Researcher: What surface does this antibody Fv cover on its target, a BRCT domain-containing protein from Candidatus Zambryskibacteria?

The target: MARSIIDWFADKENKKLFARLLKQIHILPVQSRASDRGALMGKSFVLTGTLEGMSREEAKEKIRELGGKVHESVSKNTDYVIYGRDPGEKFDKAKKLEVRILNEKEFSNMLG

The starting design: VH: DVHLQESGPGLVKPSQSLSLTCYVTGYSITGNGEWTWIRQFPGNKLEWMGYINFIGYTAYNPSLKNRISITRDTSKNQFFLKLNSVTAEDTASYYCAARVNIDGEYRRYWGQGTTLTVSS VL: QIVLTQSPAIMSASPGEKVTLTCSASSTSLDGFLYWYQQKPGSSPKLWIYSTSNLASGVPARFSGSGSGTSYSLTISSLEAEDGASYFCHQSGSSYSTFGGGTKLEIK

Folding the sequences together gives this model.
């Protein structure tokens, strides 16, 4: 009896089935919003080009208020590149590294 | 290792809502990632439905914009799809998928998919 | 809003043949890169080629990708029986992404 139960839980497919069952015992999904203070904690950003609706300094301050960091160069560890008009080398580097690129509207919507 | 698994009802009646859960293990959905729903119709066409990212930002396929909602529960490491007012044209295999950054490299993972039929 | 068109929808070829699959975009991609997925019946799609020409991990060297602007291709230099699958091109963006209609490659 006890050995058979142990064998059942040792099976990879049974573990997956059991995990799915346990995860279905919730009533409502919860939605998080980016407007929470600290929402960008541990996330890094690079800005490039000229923003239309805010200065680069204003954008940097908003990111920092939410716990994020702003760097001057794009790396594999950059979470987002925010671009305005006439973006330069940073935009091209972000594409090559597959770093997500947000225009100003997308950035504003992300912050909510 | 990152694993994704879909769960849902299998059958939904027309005009009702379809609800799916994606269970994520091996990576936090608050890490750098895009938590995505994709469906595949009979006849094999793939349609990107939308995603929710690591900070809760959502983007949706414009063709679904008025019907779709993607949400998450970070405490359970799960994300969800809700599709309202379904019709037979919503019958498909539904996949959850992820694009995640692990040690500076982007990796892509797909669930096994779950078939959802809309029928009277 | 970019539409990806793959032709032909179905292709048959024999082992040892060179096979080229095409993907045409309705406009020049601003992101500059395109992805390919392989899918076998009963399985989820697998990333096969990323950023136009880079093979994903575990993809055999007989596969290659190329293209720019609106014209992209996936080439198999010498077809093998296990290459029978559907192949999808994919353009990925931060606010929208789209798949081509796919090419089903059948082994004779």
């Amino acid at each position: 009896m006890a050995r058979s139960i142990i064998d059942w839980f040792a099976d990879k497919e049974n573990k997956k089935l059991f995990a799915r069952l346990l995860k279905q015992i919730h009533i409502l999904p919860v939605q998080s919003r980016a407007s929470d203070r600290g929402a960008l904690m541990g996330k890094s950003f690079v800005l490039t080009g000229t923003l239309e609706g805010m200065s680069r300094e204003e954008a940097k301050e908003k990111i920092r208020e939410l716990g994020g960091k702003v760097h001057e160069s794009v790396s594999k560890n950059t979470d987002y590149v925010i671009y305005g008009r006439d973006p330069g080398e940073k935009f091209d580097k972000a594409k090559k590294l597959e770093v997500r690129i947000l225009n100003e509207k997308e950035f504003s919507n992300m912050l909510g | 290792d990152v694993h994704l698994q879909e769960s849902g009802p299998g059958l939904v009646k027309p005009s009702q809502s379809l609800s799916l859960t994606c269970y994520v293990t091996g990576y936090s959905i608050t890490g750098n990632g895009e938590w995505t729903w994709i469906r595949q119709f009979p006849g094999n066409k793939l349609e990107w439905m939308g995603y929710i990212n690591f900070i809760g930002y959502t983007a949706y396929n414009p063709s679904l914009k008025n019907r779709i909602s993607i949400t998450r529960d970070t405490s359970k490491n799960q994300f969800f799809l809700k599709l309202n007012s379904v019709t037979a044209e919503d019958t498909a295999s539904y996949y959850c998928a992820a694009r995640v950054n692990i040690d500076g490299e982007y990796r892509r993972y797909w669930g096994q998919g779950t078939t959802l039929t809309v029928s009277s | 809003q970019i539409v990806l068109t793959q032709s032909p929808a179905i292709m048959s070829a024999s082992p040892g043949e060179k096979v080229t699959l095409t993907c045409s975009a309705s406009s020049t991609s601003l992101d500059g890169f395109l992805y390919w997925y392989q899918q076998k019946p009963g399985s989820s799609p697998k990333l096969w080629i990323y950023s136009t020409s880079n093979l994903a991990s575990g993809v055999p060297a007989r596969f290659s990708g190329s293209g720019s602007g609106t014209s992209y291709s996936l080439t198999i230099s010498s077809l093998e029986a296990e290459d029978g699958a559907s192949y999808f091109c994919h353009q990925s963006g931060s606010s929208y992404s789209t798949f081509g209609g796919g090419t089903k490659l059948e082994i004779k």

Modeller: It covers a patch of loops, strands and helices where charged side chains mingle with hydrophobic ones. All structures and binding effects here are computed, not measured. Numbering runs sequentially along each chain, without an antibody scheme. Each design is compared with the template, the best design so far.

Researcher: Heavy-chain Arg99 hydrogen-bonds to the backbone of target Glu98 and sits near the like charge of target Arg100. What does R99Y do?

Modeller: It is predicted to weaken binding greatly, with no reliable placement on the target. Tyrosine removes the possible repulsion, but arginine's hydrogen bond may matter more.

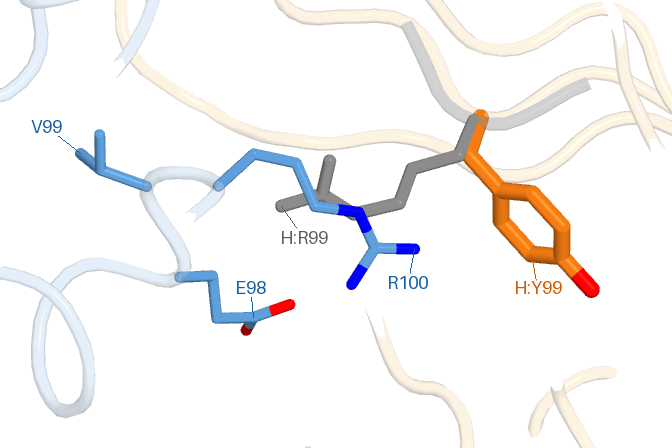
Heavy-chain R99Y overlaid on the template's pose, with the old side chain gray, the new one orange, and target Glu98, Val99 and Arg100 blue. Dashes in these pictures mark polar contacts in a single prediction; the discussion ignores those that don't recur across predictions.

Researcher: Light-chain Ser95 hydrogen-bonds to target Glu106. How about S95D?

Modeller: The mutation is predicted to be strongly deleterious, and the pose is uncertain. Replacing a hydrogen-bond donor with a carboxylate probably repels the glutamate.

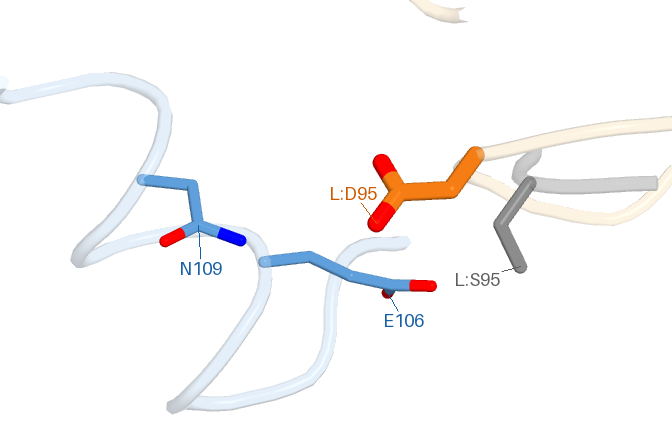
Light-chain S95D with target Glu106 and Asn109.

Researcher: Back at heavy-chain Arg99, which bonds to the target's Glu98 backbone, what about R99K?

Modeller: That design is far less likely to bind, by the model, and its contacts are unresolved. Since lysine keeps the charge, both replacements suggest a need for arginine's reach and hydrogen-bonding geometry.

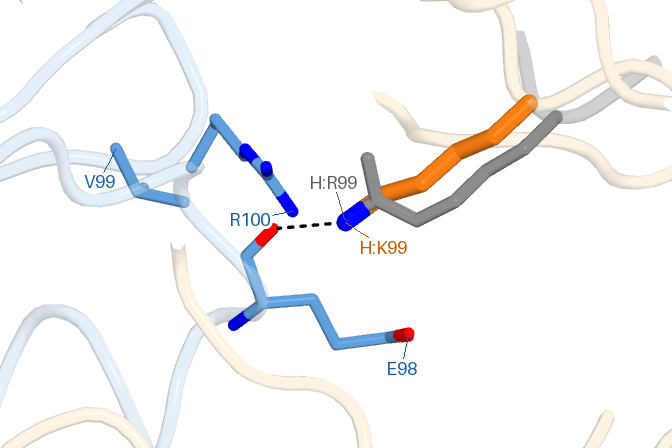
Heavy-chain R99K with target Glu98, Val99 and Arg100.

Researcher: Light-chain Gly93 grazes target Arg100. What follows from G93S?

Modeller: It is predicted to be neutral, so the template stays. Serine also just brushes that arginine, apparently fitting without adding anything useful.

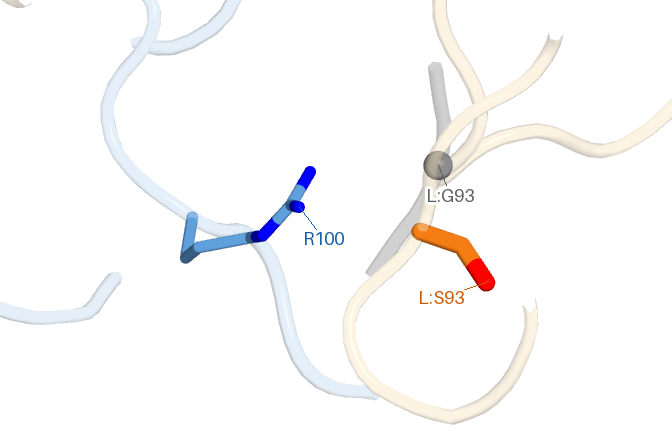
Light-chain G93S with target Arg100.

Researcher: Light-chain Ser51 has only a glancing contact with target Glu98. And S51W?

Modeller: It is predicted to destabilize the complex severely. No dependable pose emerges, but tryptophan may simply be too bulky.

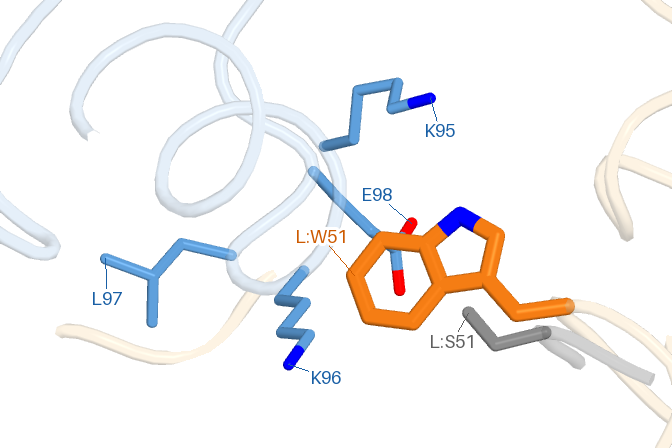
Light-chain S51W overlaid on the template's pose, with target Lys95 through Glu98.

Researcher: Heavy-chain Phe54 rests against target Lys43, Asp79 and Tyr80. What happens with F54V?

Modeller: Binding is predicted to diminish sharply, leaving the arrangement unclear. Short, branched valine probably cannot span the surface that the flat ring covers.

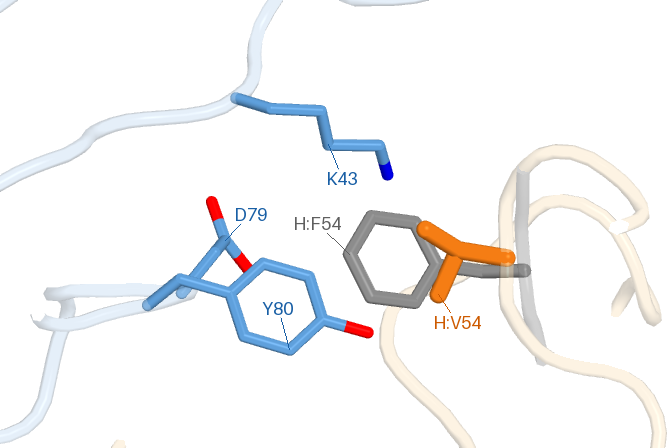
Heavy-chain F54V overlaid on the template's pose, with target Lys43, Asp79 and Tyr80.

Researcher: Heavy-chain Glu34 forms a salt bridge with target Arg100. What about E34R?

Modeller: The reversal is predicted to be highly deleterious. The new contacts are uncertain, but it presumably turns an attraction into repulsion between two arginines.

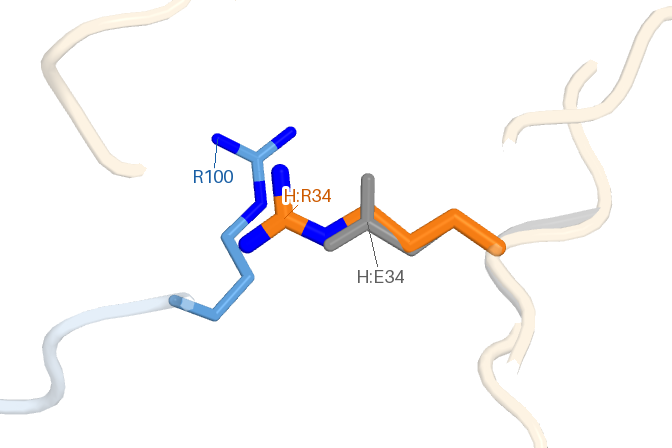
Heavy-chain E34R overlaid on the template's pose, with target Arg100.

Researcher: Heavy-chain Tyr57 lies against target Asn109 and Met110. How does Y57S fare?

Modeller: By the model, it is much less likely to bind and has no settled pose. Serine keeps a hydroxyl but loses the ring, which likely provides the packing against this helix.

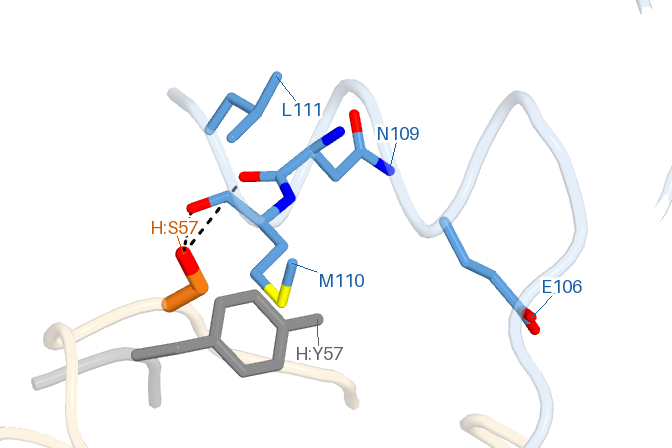
Heavy-chain Y57S with target Glu106, Asn109, Met110 and Leu111.

Researcher: Light-chain Asp31 has no consistent target contact. What does D31I do?

Modeller: It is predicted to weaken binding, with no trustworthy placement. The contacts don't explain this result.

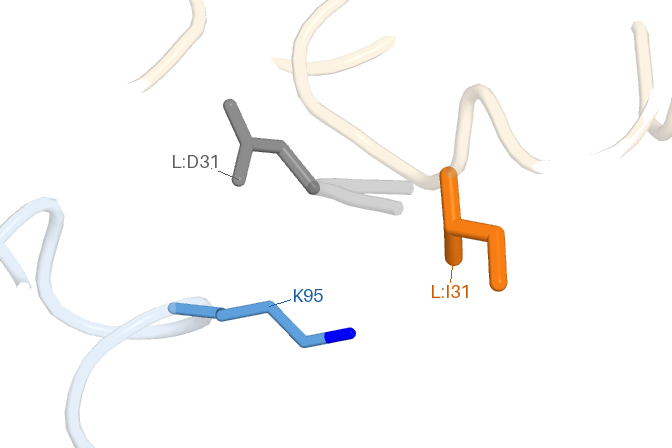
Light-chain D31I overlaid on the template's pose, with target Lys95.

Researcher: Heavy-chain Tyr106 leans on target Glu98. And Y106L?

Modeller: That mutation is predicted to destabilize the complex greatly, and the geometry is unresolved. Leucine offers neither a flat aromatic face nor a hydroxyl, and either could matter.

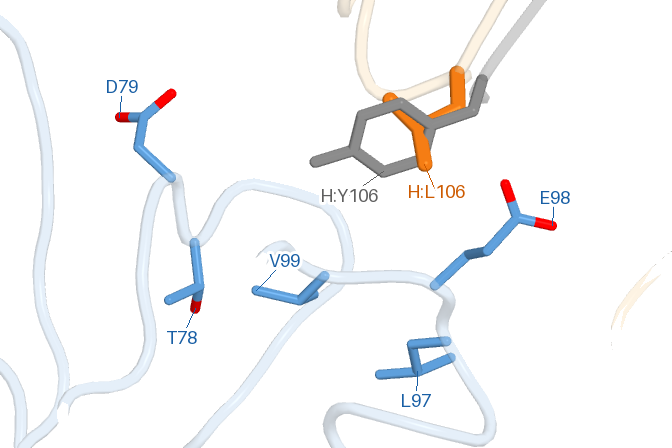
Heavy-chain Y106L with target Thr78, Glu98 and Val99.

Researcher: Heavy-chain Gly56 makes no lasting contact with the target. What comes of G56F?

Modeller: It is predicted to be neutral and is not kept. The ring finds no regular partner either. Elsewhere, light-chain Phe33 gains packing against target Ile101, while light-chain Leu30 loses its backbone hydrogen bond to target Lys95, changes that may offset each other.

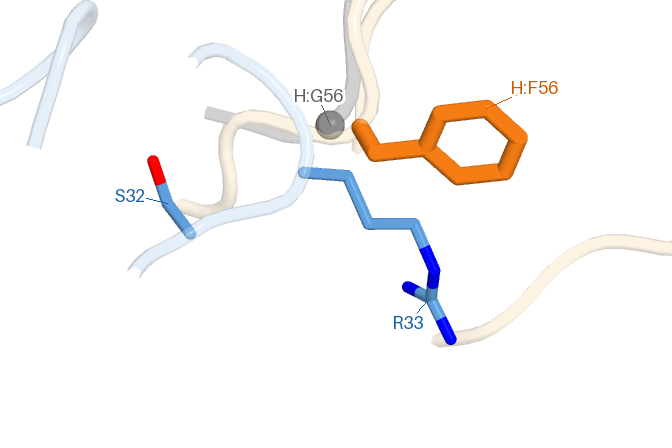
Heavy-chain G56F with target Ser32 and Arg33.

Researcher: Returning to heavy-chain Tyr106, which lies against target Glu98, what about Y106F?

Modeller: This is predicted to diminish binding, though less than leucine does. The pose is doubtful, but together the two designs suggest that both ring and hydroxyl contribute.

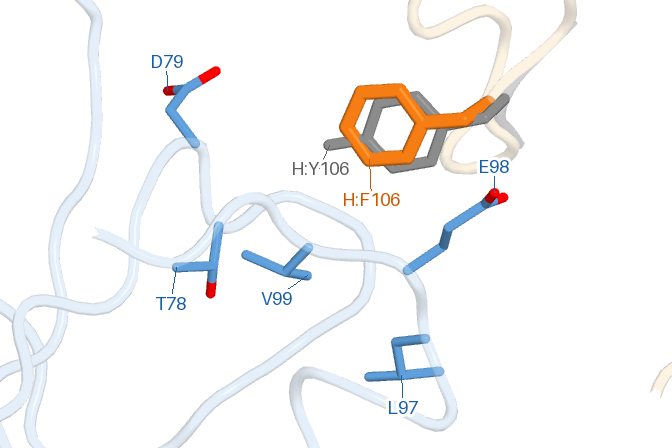
Heavy-chain Y106F with target Thr78, Glu98 and Val99.

Researcher: Light-chain Tyr35 only skims target Glu98. How does Y35L fare?

Modeller: It is predicted to boost binding greatly, and this design replaces the starting one as the template. Leucine itself makes no consistent target contact, but light-chain Asp31 now rests against target Tyr83, and the backbone of light-chain Gly32 hydrogen-bonds to target Lys95. The smaller side chain may let their loop, CDR-L1, settle closer to the target.

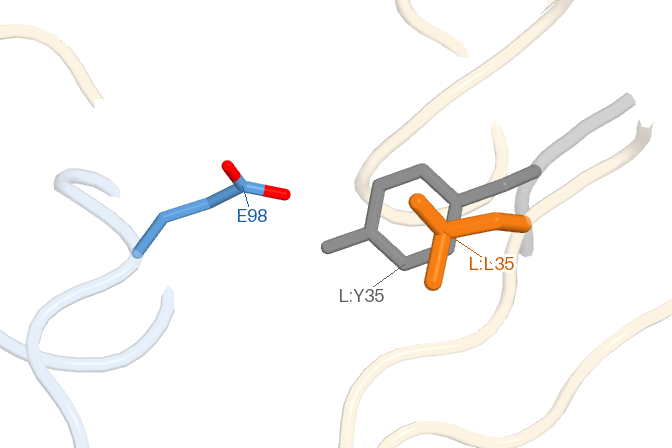
Light-chain Y35L with target Glu98.

Researcher: In this template, heavy-chain Gly56 still lacks a regular target partner. What does G56D do?

Modeller: The mutation is predicted to be beneficial and is carried forward. Aspartate just brushes target Arg33, perhaps adding some charge attraction. Heavy-chain Asn32 gains packing against target Lys43 and Asp79 and a hydrogen bond to target Tyr80, while heavy-chain Asn53 loses its bond to that tyrosine. The benefit may therefore be partly indirect.

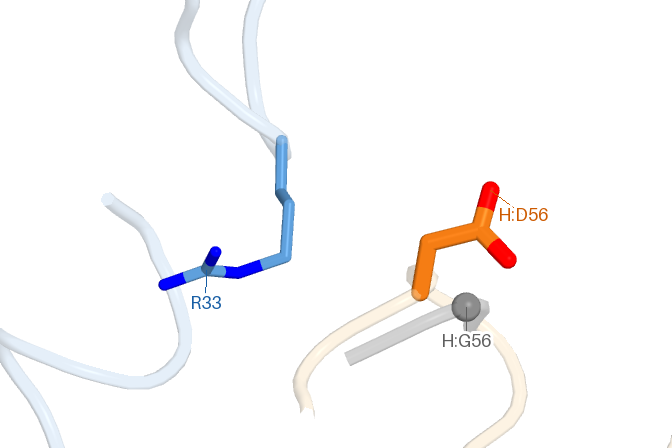
Heavy-chain G56D with target Arg33.

Researcher: Light-chain Gly93 still grazes target Arg100. What about G93Y?

Modeller: It is predicted to be strongly deleterious, so glycine stays. Tyrosine lies against target Ile101, and light-chain Phe33 gains contact with target Phe91 and Ile101. The backbone hydrogen bond to target Lys95 passes from light-chain Leu30 to Asp31. However, that aspartate loses its hydrogen bond to target Tyr83, and heavy-chain Arg99 loses packing against target Arg100. Given serine's neutral result, the bulky ring probably disturbs neighbouring contacts worth more than those it adds.

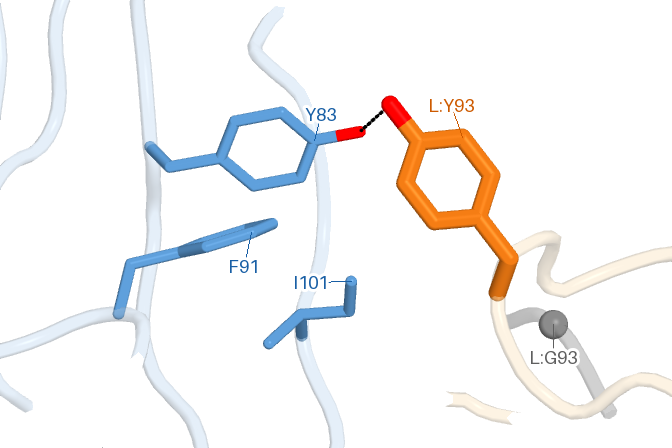
Light-chain G93Y, with the template overlaid on the new pose, beside target Tyr83, Phe91 and Ile101.

Researcher: Light-chain Ser94 sits against target Arg100 and hydrogen-bonds to target Glu106. What happens with S94F?

Modeller: It is predicted to strengthen binding and joins the template. Phenylalanine gives up the hydrogen bond but nestles among target Tyr80, Arg100, Leu102, Glu106 and Met110. The backbone of light-chain Gly93 also gains a hydrogen bond to target Arg100. Covering this partly hydrophobic patch likely outweighs the lost polar contact.

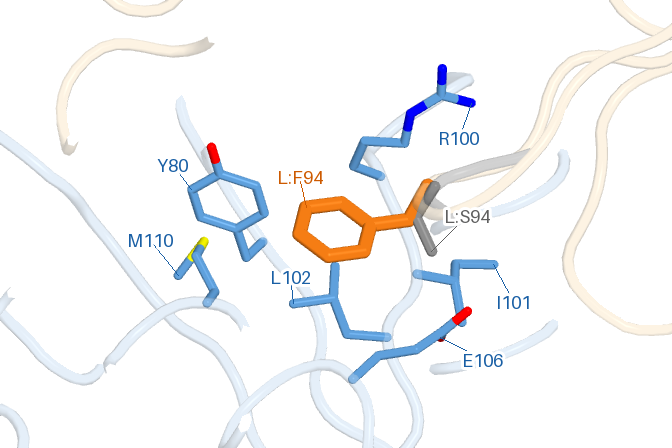
Light-chain S94F with target Tyr80, Arg100, Leu102, Glu106 and Met110.

Researcher: Which design is best overall?

Modeller: The one combining heavy-chain G56D with light-chain Y35L/S94F. By the model, it is far more likely to bind than the starting design, and its interface is predicted with confidence.

Its sequence: VH: DVHLQESGPGLVKPSQSLSLTCYVTGYSITGNGEWTWIRQFPGNKLEWMGYINFIDYTAYNPSLKNRISITRDTSKNQFFLKLNSVTAEDTASYYCAARVNIDGEYRRYWGQGTTLTVSS VL: QIVLTQSPAIMSASPGEKVTLTCSASSTSLDGFLLWYQQKPGSSPKLWIYSTSNLASGVPARFSGSGSGTSYSLTISSLEAEDGASYFCHQSGFSYSTFGGGTKLEIK

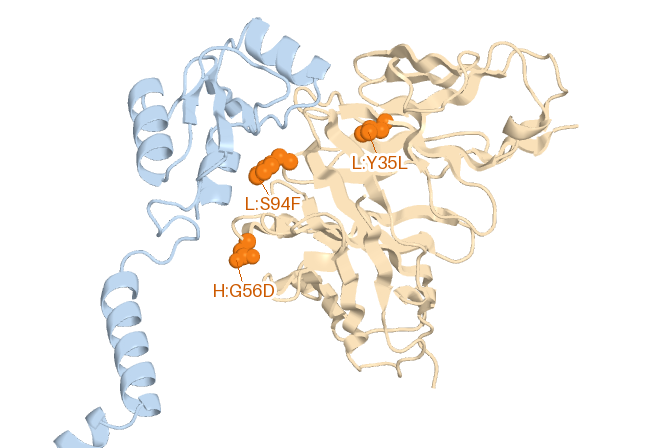
The whole final complex, with the target pale blue, the binder pale orange, and side chains that differ from the start as orange spheres.

Researcher: So what does this target want from a binder?

Modeller: The predictions favor well-matched polar partners around target Glu98 and Arg100. Heavy-chain Glu34 pairs with the arginine, heavy-chain Arg108 pairs with the glutamate, and heavy-chain Arg99 bonds to the glutamate's backbone. Small hydrogen-bond donors suit light-chain positions 51 and 95, facing target Glu98 and Glu106 respectively.

They also favor aromatic rings around that centre: heavy-chain Phe54 by target Lys43 and Tyr80, heavy-chain Tyr57 by target Asn109 and Met110, and light-chain Phe94 by target Leu102 and Met110. Heavy-chain position 106 prefers tyrosine, which in the final model both rests on target Glu98 and hydrogen-bonds to the backbone of target Thr78. Leucine at light-chain position 35 and aspartate at heavy-chain position 56 appear to help despite little direct contact.

The predictions argue against introducing like charges opposite target Arg100 or Glu106, shrinking those aromatic side chains, replacing heavy-chain Arg99 even with lysine, swapping light-chain Asp31 for isoleucine, or putting bulky rings at light-chain positions 51 and 93.